Substitutions in a nanobody directed at a four helix bundle protein

The target was a four helix bundle protein from Bacteroidota.

Target sequence: MKHNFRELKVWQDAITLAKEVYLHSRQFPESEKYGLTSQVNRAVVSIASNIAEGSGRNTNKDFCNFLGIALGSAYEAETQLILAKEFGFLSEDSLNHLVEKLNSLEKKISNLQSRLRD

Starting nanobody, numbered sequentially along the chain: QVQLQESGGGLVQAGGSLRLSCAASGRTDSILGMAWFRQTPGKEREFVAAISWRRGITLYADSVKGRLTISRGNAKNTVSLQMNVLKPDDTAVYYCAAVVKEDGKSVHYWGQGTQVTVSS

Modelled complex:
């Protein structure tokens, strides 16, 4: 079953979240170059990419599998944002804002998986 | 106000292992985390691994994932870098860093470095 991925709310939310993560992470210290900026941005872009790829697959089972990969990328991004806050690269207010949006996206992905299994 | 001392470097054959250690002393109560970086001649210092103090969350450079492991050491204010399946490309001076909260900012303190040489 194929979907128009640009019309999927989960894809739209993932793109918006990727923009917000980029804007916050560009403030991370460049002189130390932990690679955290690169890693977290890669993880959040992967959420949207896997939603889009899954939506183009021929079966709901394949779509669910790609949504599972997207969910894994969301957990990775969440962990990296928590680490950024622990190192003082990200404020607690910024962490709370981003994690709230990320958790909302995770729930939407999970709900979509459940509907596809039915 | 934080001093770092690396140890455990040396010469090892390719495929071998080394364990680096770094001990922090001085005003250590504000350490947020510790990290390892490395540098080869003619190149910029490269991030290797980091661990946060509070939750023990680890971060690795892509080039070392699966081969190098950062962990808290047995001694107080110590971190270790377990280095397995070493390659000649891992030859570098390895620097320990501590991330410390000072005046509302994250400040880095650096050790003097320890040489790791991997022979083919």
């Amino acid at each position: 079953m194929k979907h128009n991925f640009r019309e999927l709310k989960v894809w739209q939310d993932a793109i918006t979240l990727a923009k917000e993560v980029y804007l916050h992470s560009r403030q991370f210290p460049e002189s130390e170059k932990y690679g955290l900026t690169s890693q977290v941005n890669r993880a959040v872009v992967s959420i949207a990419s896997n939603i889009a790829e899954g939506s183009g697959r021929n079966t709901n089972k394949d779509f669910c599998n790609f949504l599972g990969i997207a969910l894994g990328s969301a957990y990775e991004a969440e962990t990296q944002l928590i680490l950024a806050k622990e190192f003082g690269f990200l404020s607690e207010d910024s962490l709370n804002h981003l994690v709230e949006k990320l958790n909302s996206l995770e729930k939407k992905i999970s709900n979509l998986q459940s509907r596809l299994r039915d | 106000q934080v001093q770092l001392q690396e140890s455990g470097g040396g010469l090892v054959q390719a495929g071998g292992s080394l364990r680096l250690s770094c001990a922090a002393s001085g005003r250590t109560d504000s350490i947020l985390g510790m990290a390892w970086f490395r540098q080869t001649p003619g190149k910029e210092r490269e991030f290797v691994a980091a661990i946060s103090w509070r939750r023990g969350i680890t971060l690795y450079a892509d080039s070392v994932k699966g081969r190098l492991t950062i962990s808290r050491g047995n001694a107080k204010n110590t971190v270790s870098l377990q280095m397995n399946v070493l390659k000649p490309d891992d030859t570098a001076v390895y620097y320990c860093a501590a991330v410390v909260k000072e005046d509302g900012k994250s400040v880095h303190y650096w050790g003097q470095g320890t040489q790791v040489t991997v022979s083919s």

All structures and outcomes here were computed predictions, and none came from a laboratory measurement.

Following L32P, predicted binding to the target was greatly reduced relative to the starting design, which served as the reference. The binder's Leu32, in CDR1, had packed against target Phe87, whereas the variant had no reliable bound position. Proline shortens the side chain and restricts the backbone, and either effect may have disturbed this hydrophobic contact.

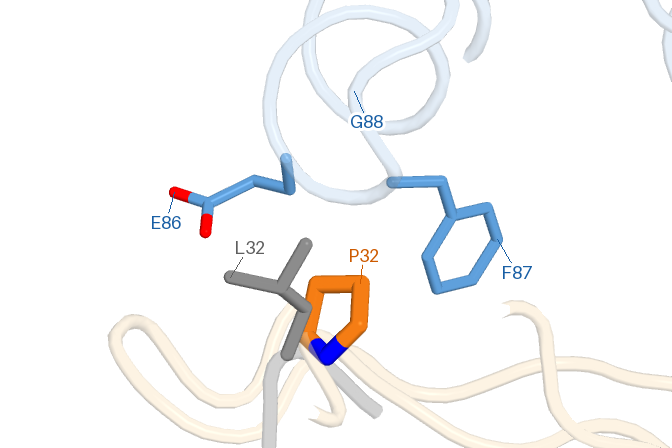
L32P beside target Glu86, Phe87 and Gly88, with the old side chain in gray, the new one in orange and target residues in blue. Here and below, any dashes link polar atoms that lie close in one sampled model; only those that persist from model to model count as bonds in the text.

With A50M, affinity was expected to fall sharply. In the reference, the small Ala50 of CDR2 lay against target Tyr34 and Phe87. The variant could not be placed with confidence, perhaps because methionine crowded those rings.

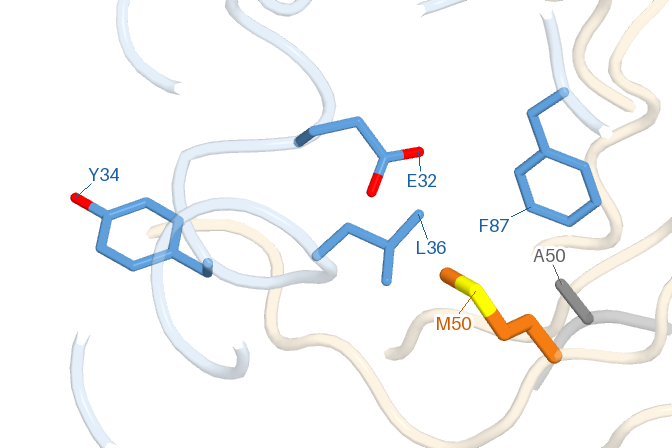
A50M with target Glu32, Tyr34, Leu36 and Phe87.

Bearing I51V and I57M, the binder was predicted to bind much less strongly, and no clear complex emerged. In CDR2, Ile51 had only grazed target Phe87, while Ile57 rested on target Ile82 and Leu83. A flexible methionine may have fitted that hydrophobic patch less snugly, but the substitutions were not tested apart.

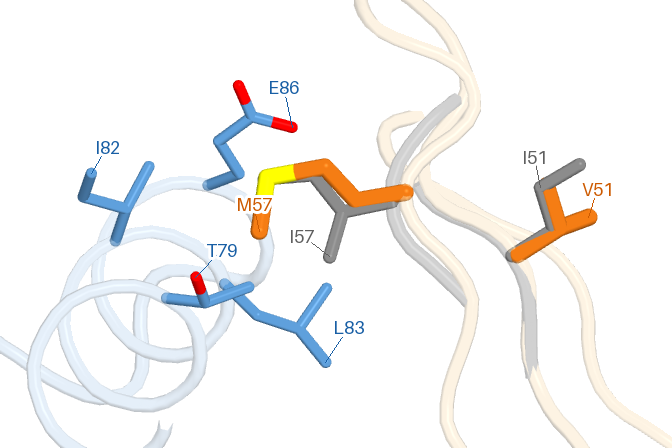
I51V and I57M, overlaid on the reference pose, with target Thr79, Ile82, Leu83 and Glu86.

Following L59M, modelled binding was greatly weakened. Leu59 of CDR2 had packed against target Leu36 and Leu83, and its replacement left the binding mode uncertain. Since methionine is also hydrophobic, leucine's branched shape may have been what mattered.

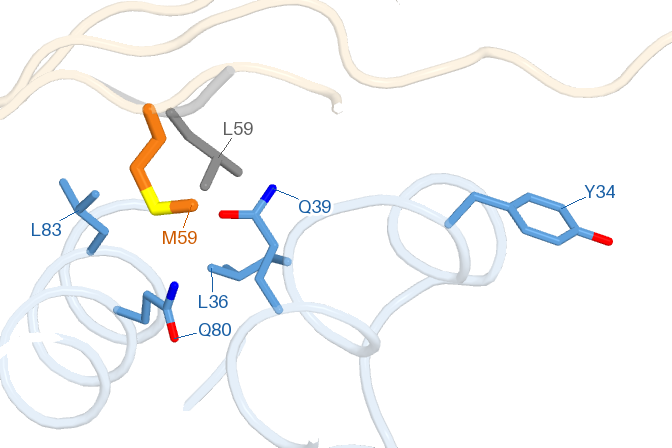
L59M with target Tyr34, Leu36, Gln39, Gln80 and Leu83.

With I51L and S52T, predicted affinity dropped steeply, and the placement became unreliable. Beside the marginal Ile51, Ser52 of CDR2 had hydrogen bonded to target Glu86 and nestled against it and Phe87. Threonine keeps the hydroxyl but adds a methyl group that may have been hard to accommodate, although I51L could also have contributed.

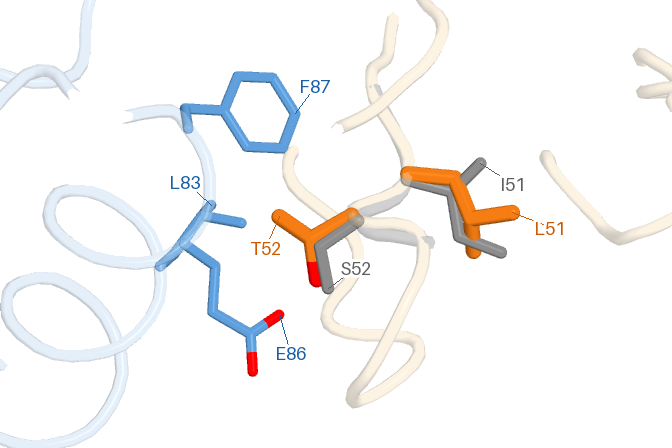
I51L and S52T, overlaid on the reference pose, with target Leu83, Glu86 and Phe87.

Bearing I57H, the binder was expected to bind far less strongly. No convincing complex formed once the binder's Ile57 was replaced. A polar imidazole ring was probably a poor partner for the hydrocarbon side chains of target Ile82 and Leu83.

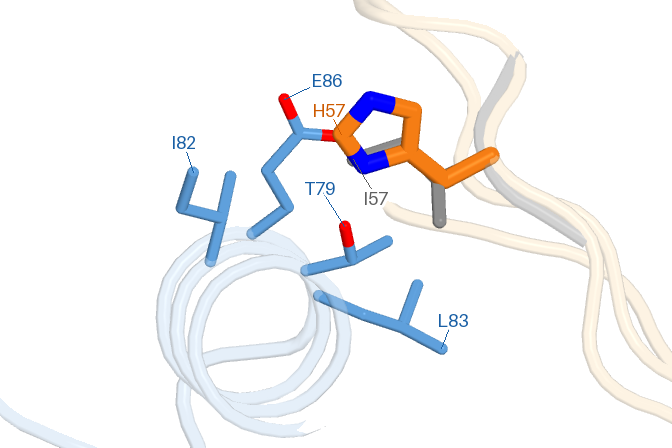
I57H, overlaid on the reference pose, with target Thr79, Ile82, Leu83 and Glu86.

Following L32H and L59I, computed binding was greatly reduced, with no dependable docking position. Histidine brought polarity to the contact with target Phe87, and isoleucine moved the branch point of the side chain facing target Leu36 and Leu83. Either could have spoiled the packing.

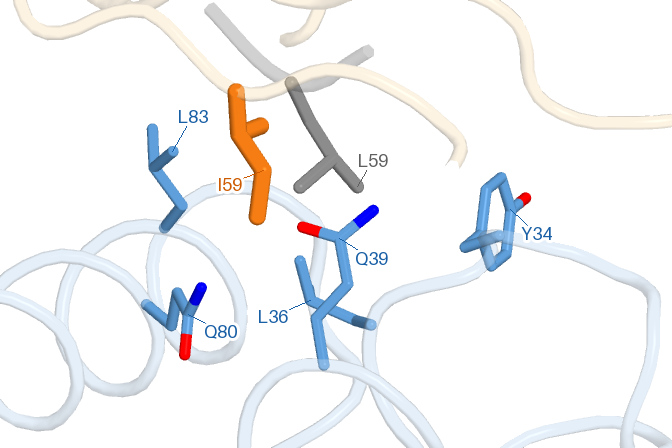
L59I with target Tyr34, Leu36, Gln39, Gln80 and Leu83.

With L59W, affinity was predicted to decrease sharply. The variant had no well-defined bound position, and the large indole may not have fitted where the binder's leucine met target Leu36 and Leu83. Together with L59M, this suggested that hydrophobicity alone was not enough here.

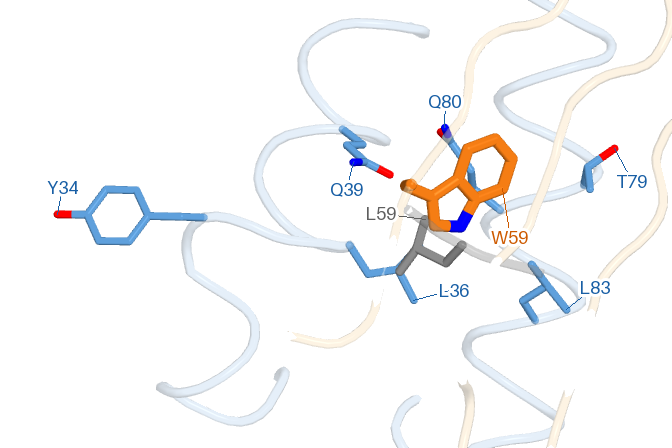
L59W with target Tyr34, Leu36, Gln39, Thr79, Gln80 and Leu83.

Bearing G33I and H108Y, the binder was modelled as binding much less strongly. Gly33 of CDR1 had only brushed target Phe87, while His108 of CDR3 had packed against target Glu32 and Tyr34 and hydrogen bonded to the latter. Both replacements added bulk, but without a trustworthy complex neither could be singled out. The starting design was still the reference.

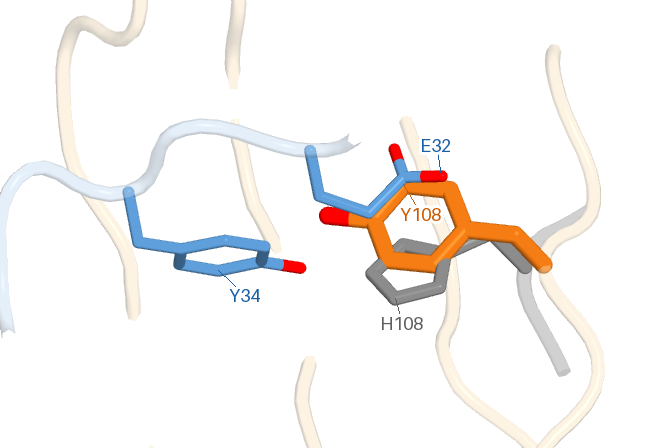
H108Y, overlaid on the reference pose, with target Glu32 and Tyr34.

Following R54K, predicted binding was enhanced, and this variant became the reference. Arg54 of CDR2 had sat near the like charge of target Lys85, and lysine did the same. Elsewhere, the binder's Ala50 and His108 stopped packing against target Tyr34. These contacts did not explain the gain.

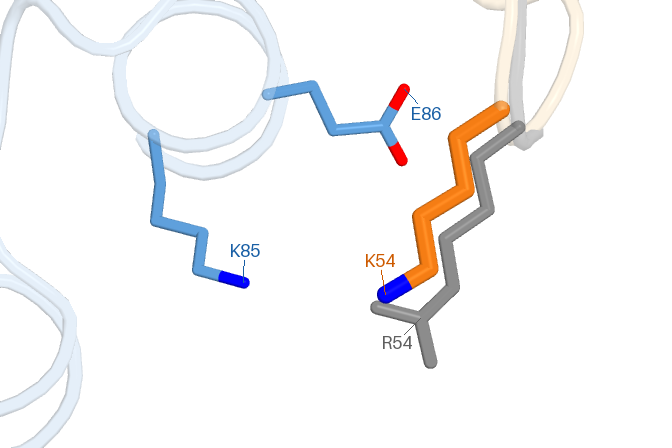
R54K with target Lys85 and Glu86.

With A50M on this new reference, affinity was expected to decrease, so the variant was set aside. The binder's Ala50 now touched only target Phe87, and methionine reached target Leu36 and Leu83 as well. Wider contact did not bring a better outcome, possibly because the longer side chain was cramped.

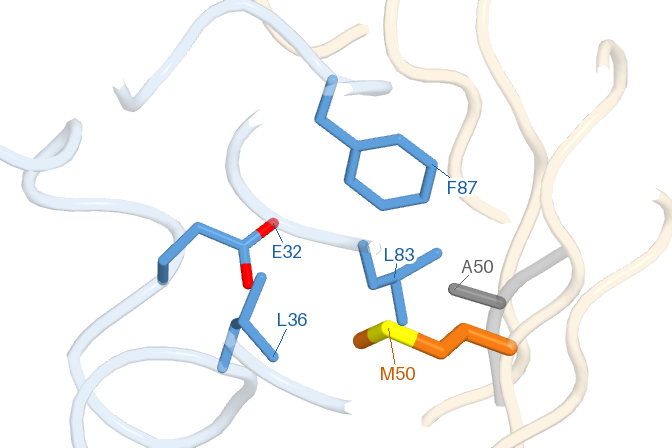
A50M with target Glu32, Leu36, Leu83 and Phe87.

Bearing A50M and V99Y, the binder was predicted to bind more strongly, and both were carried into the reference. Met50 packed against target Leu83 and Phe87, this time without Leu36. In CDR3, Tyr99 met target Phe87 and Phe89 as valine had, but offered them an aromatic ring. The binder's Phe37 also gained contact with target Ser31, and its Ser106 with target Gly88. Because A50M alone had been unfavorable, tyrosine appeared to make the difference, though whether it needed methionine was untested.

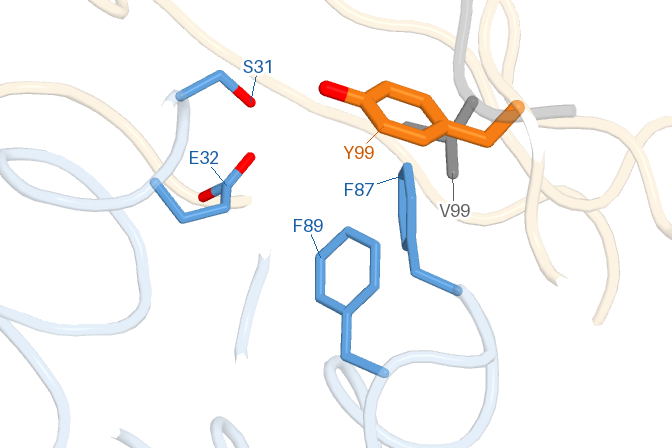
V99Y with target Ser31, Glu32, Phe87 and Phe89.

Following K54Y and I57F, modelled binding was greatly reduced. The binder's Lys54 had by now been packing against target Glu86, still near Lys85, and its Ile57 had covered target Ile82 and Leu83. The variant could not be reliably positioned. Either ring may have been too bulky, and tyrosine also removed a positive charge beside Glu86.

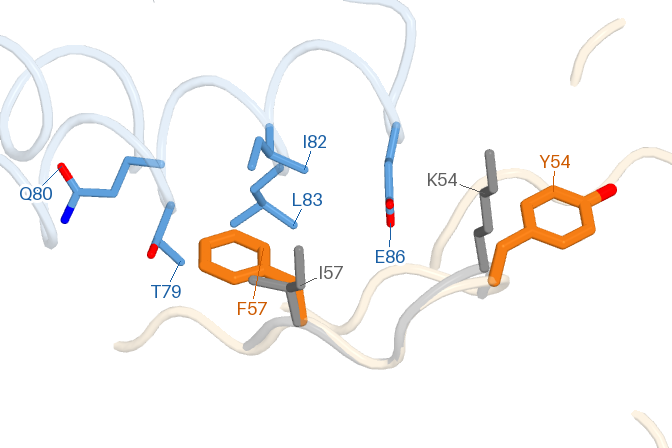
K54Y and I57F, overlaid on the reference pose, with target Thr79, Gln80, Ile82, Leu83 and Glu86.

With S52Y and R55N, predicted affinity fell steeply, and no clear binding mode remained. Both CDR2 residues had held target Glu86, Ser52 through a hydrogen bond and Arg55 through a salt bridge, a backbone hydrogen bond and packing. Neutral asparagine cannot form a salt bridge, and tyrosine is far larger than serine, so either could have broken this grip.

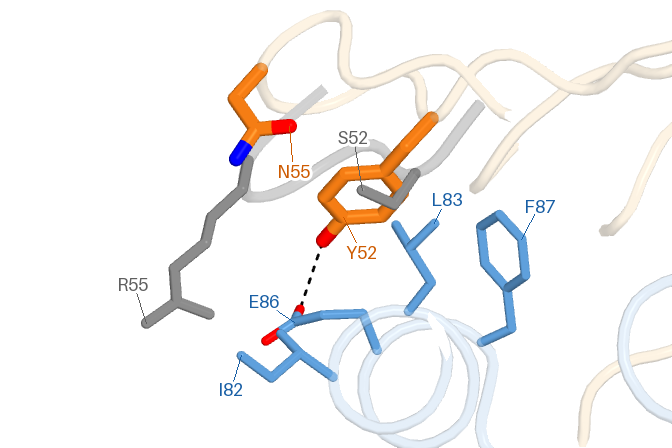
S52Y and R55N with target Ile82, Leu83, Glu86 and Phe87.

Bearing I57L, the binder was expected to bind with about unchanged strength, and the reference kept isoleucine. Leucine packed against the same target residues, Ile82 and Leu83. The patch seemed to accept either branched aliphatic side chain of this size.

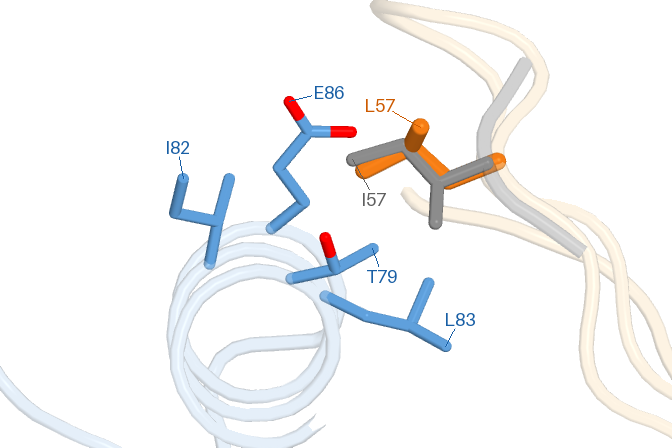
I57L with target Thr79, Ile82, Leu83 and Glu86.

Following H108Q, predicted binding was enhanced, and the variant became the reference. The binder's His108 no longer made any consistent contact with the target, whereas glutamine hydrogen bonded to target Ser31. Its flexible side chain and terminal amide probably reached a partner that the ring could not.

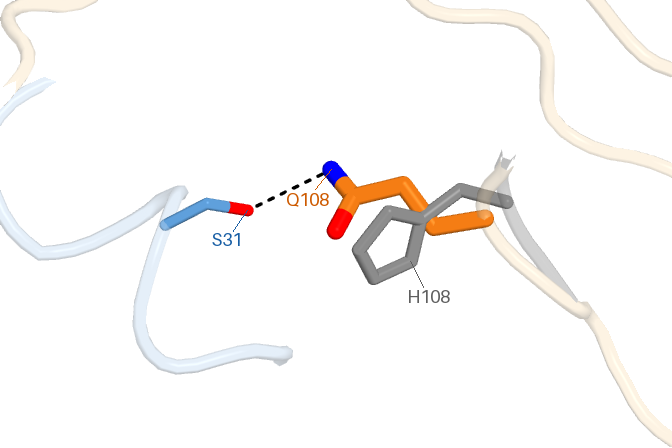
H108Q with target Ser31.

With M50A and S52T, affinity was predicted to decrease sharply, and neither was kept. Ala50 retained target Phe87 but lost Leu83, while Thr52 kept serine's contacts and added Leu83. The binder's Lys54 stopped packing against target Glu86, and its Arg55 lost the backbone hydrogen bond to that residue. The binder's Lys65 moved away from the like charge of target Arg42, and its Glu44 and Trp110 newly touched target Tyr34 and Ser31, respectively. The binder seemed to have shifted, loosening its hold on Glu86, but neither substitution could be blamed alone.

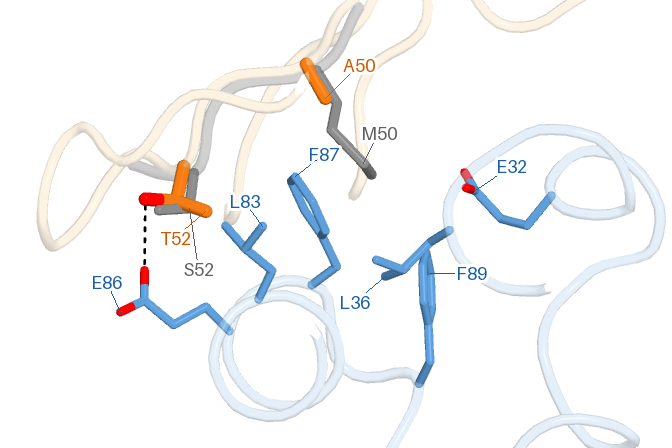
M50A and S52T with target Glu32, Leu36, Leu83, Glu86, Phe87 and Phe89.

The best design overall carried A50M, R54K, V99Y and H108Q. It was predicted to bind far better than the start, with a confidently modelled interface.

Final sequence: QVQLQESGGGLVQAGGSLRLSCAASGRTDSILGMAWFRQTPGKEREFVAMISWKRGITLYADSVKGRLTISRGNAKNTVSLQMNVLKPDDTAVYYCAAYVKEDGKSVQYWGQGTQVTVSS

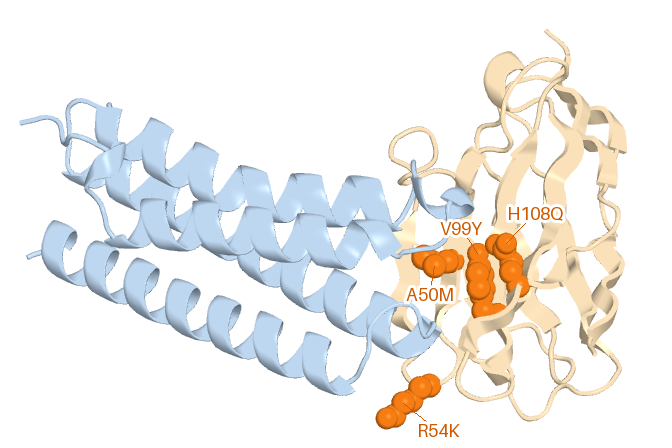
The final complex, with the target in pale blue, the binder in pale orange and side chains that differ from the start as orange spheres.

The predictions favored closely fitted hydrophobic packing around target Phe87 and Leu83. On the binder, this meant leucine at 32 against Phe87, isoleucine or leucine at 57 against Ile82 and Leu83, and leucine at 59 against Leu36 and Leu83. Methionine at 50 was favored only alongside tyrosine at 99, which in the final design packed against target Phe87 and Phe89 and hydrogen bonded to target Glu32.

Around that core, the favored design held target Glu86 with a small serine at 52 and a positive arginine at 55, with lysine preferred to arginine at 54. Glutamine at 108 supplied a hydrogen bond to target Ser31. It also retained, untested, the binder's Asp62 salt bridge to target Arg42 and backbone hydrogen bonds linking binder Tyr60 to target Gln39 and binder Ser106 to target Phe87.

The predictions argued against proline at 32, histidine at 57, and methionine or tryptophan at 59. Larger side chains at 33 and 52, phenylalanine at 57 and loss of the charge at 55 also looked risky, although each was tested only alongside another substitution.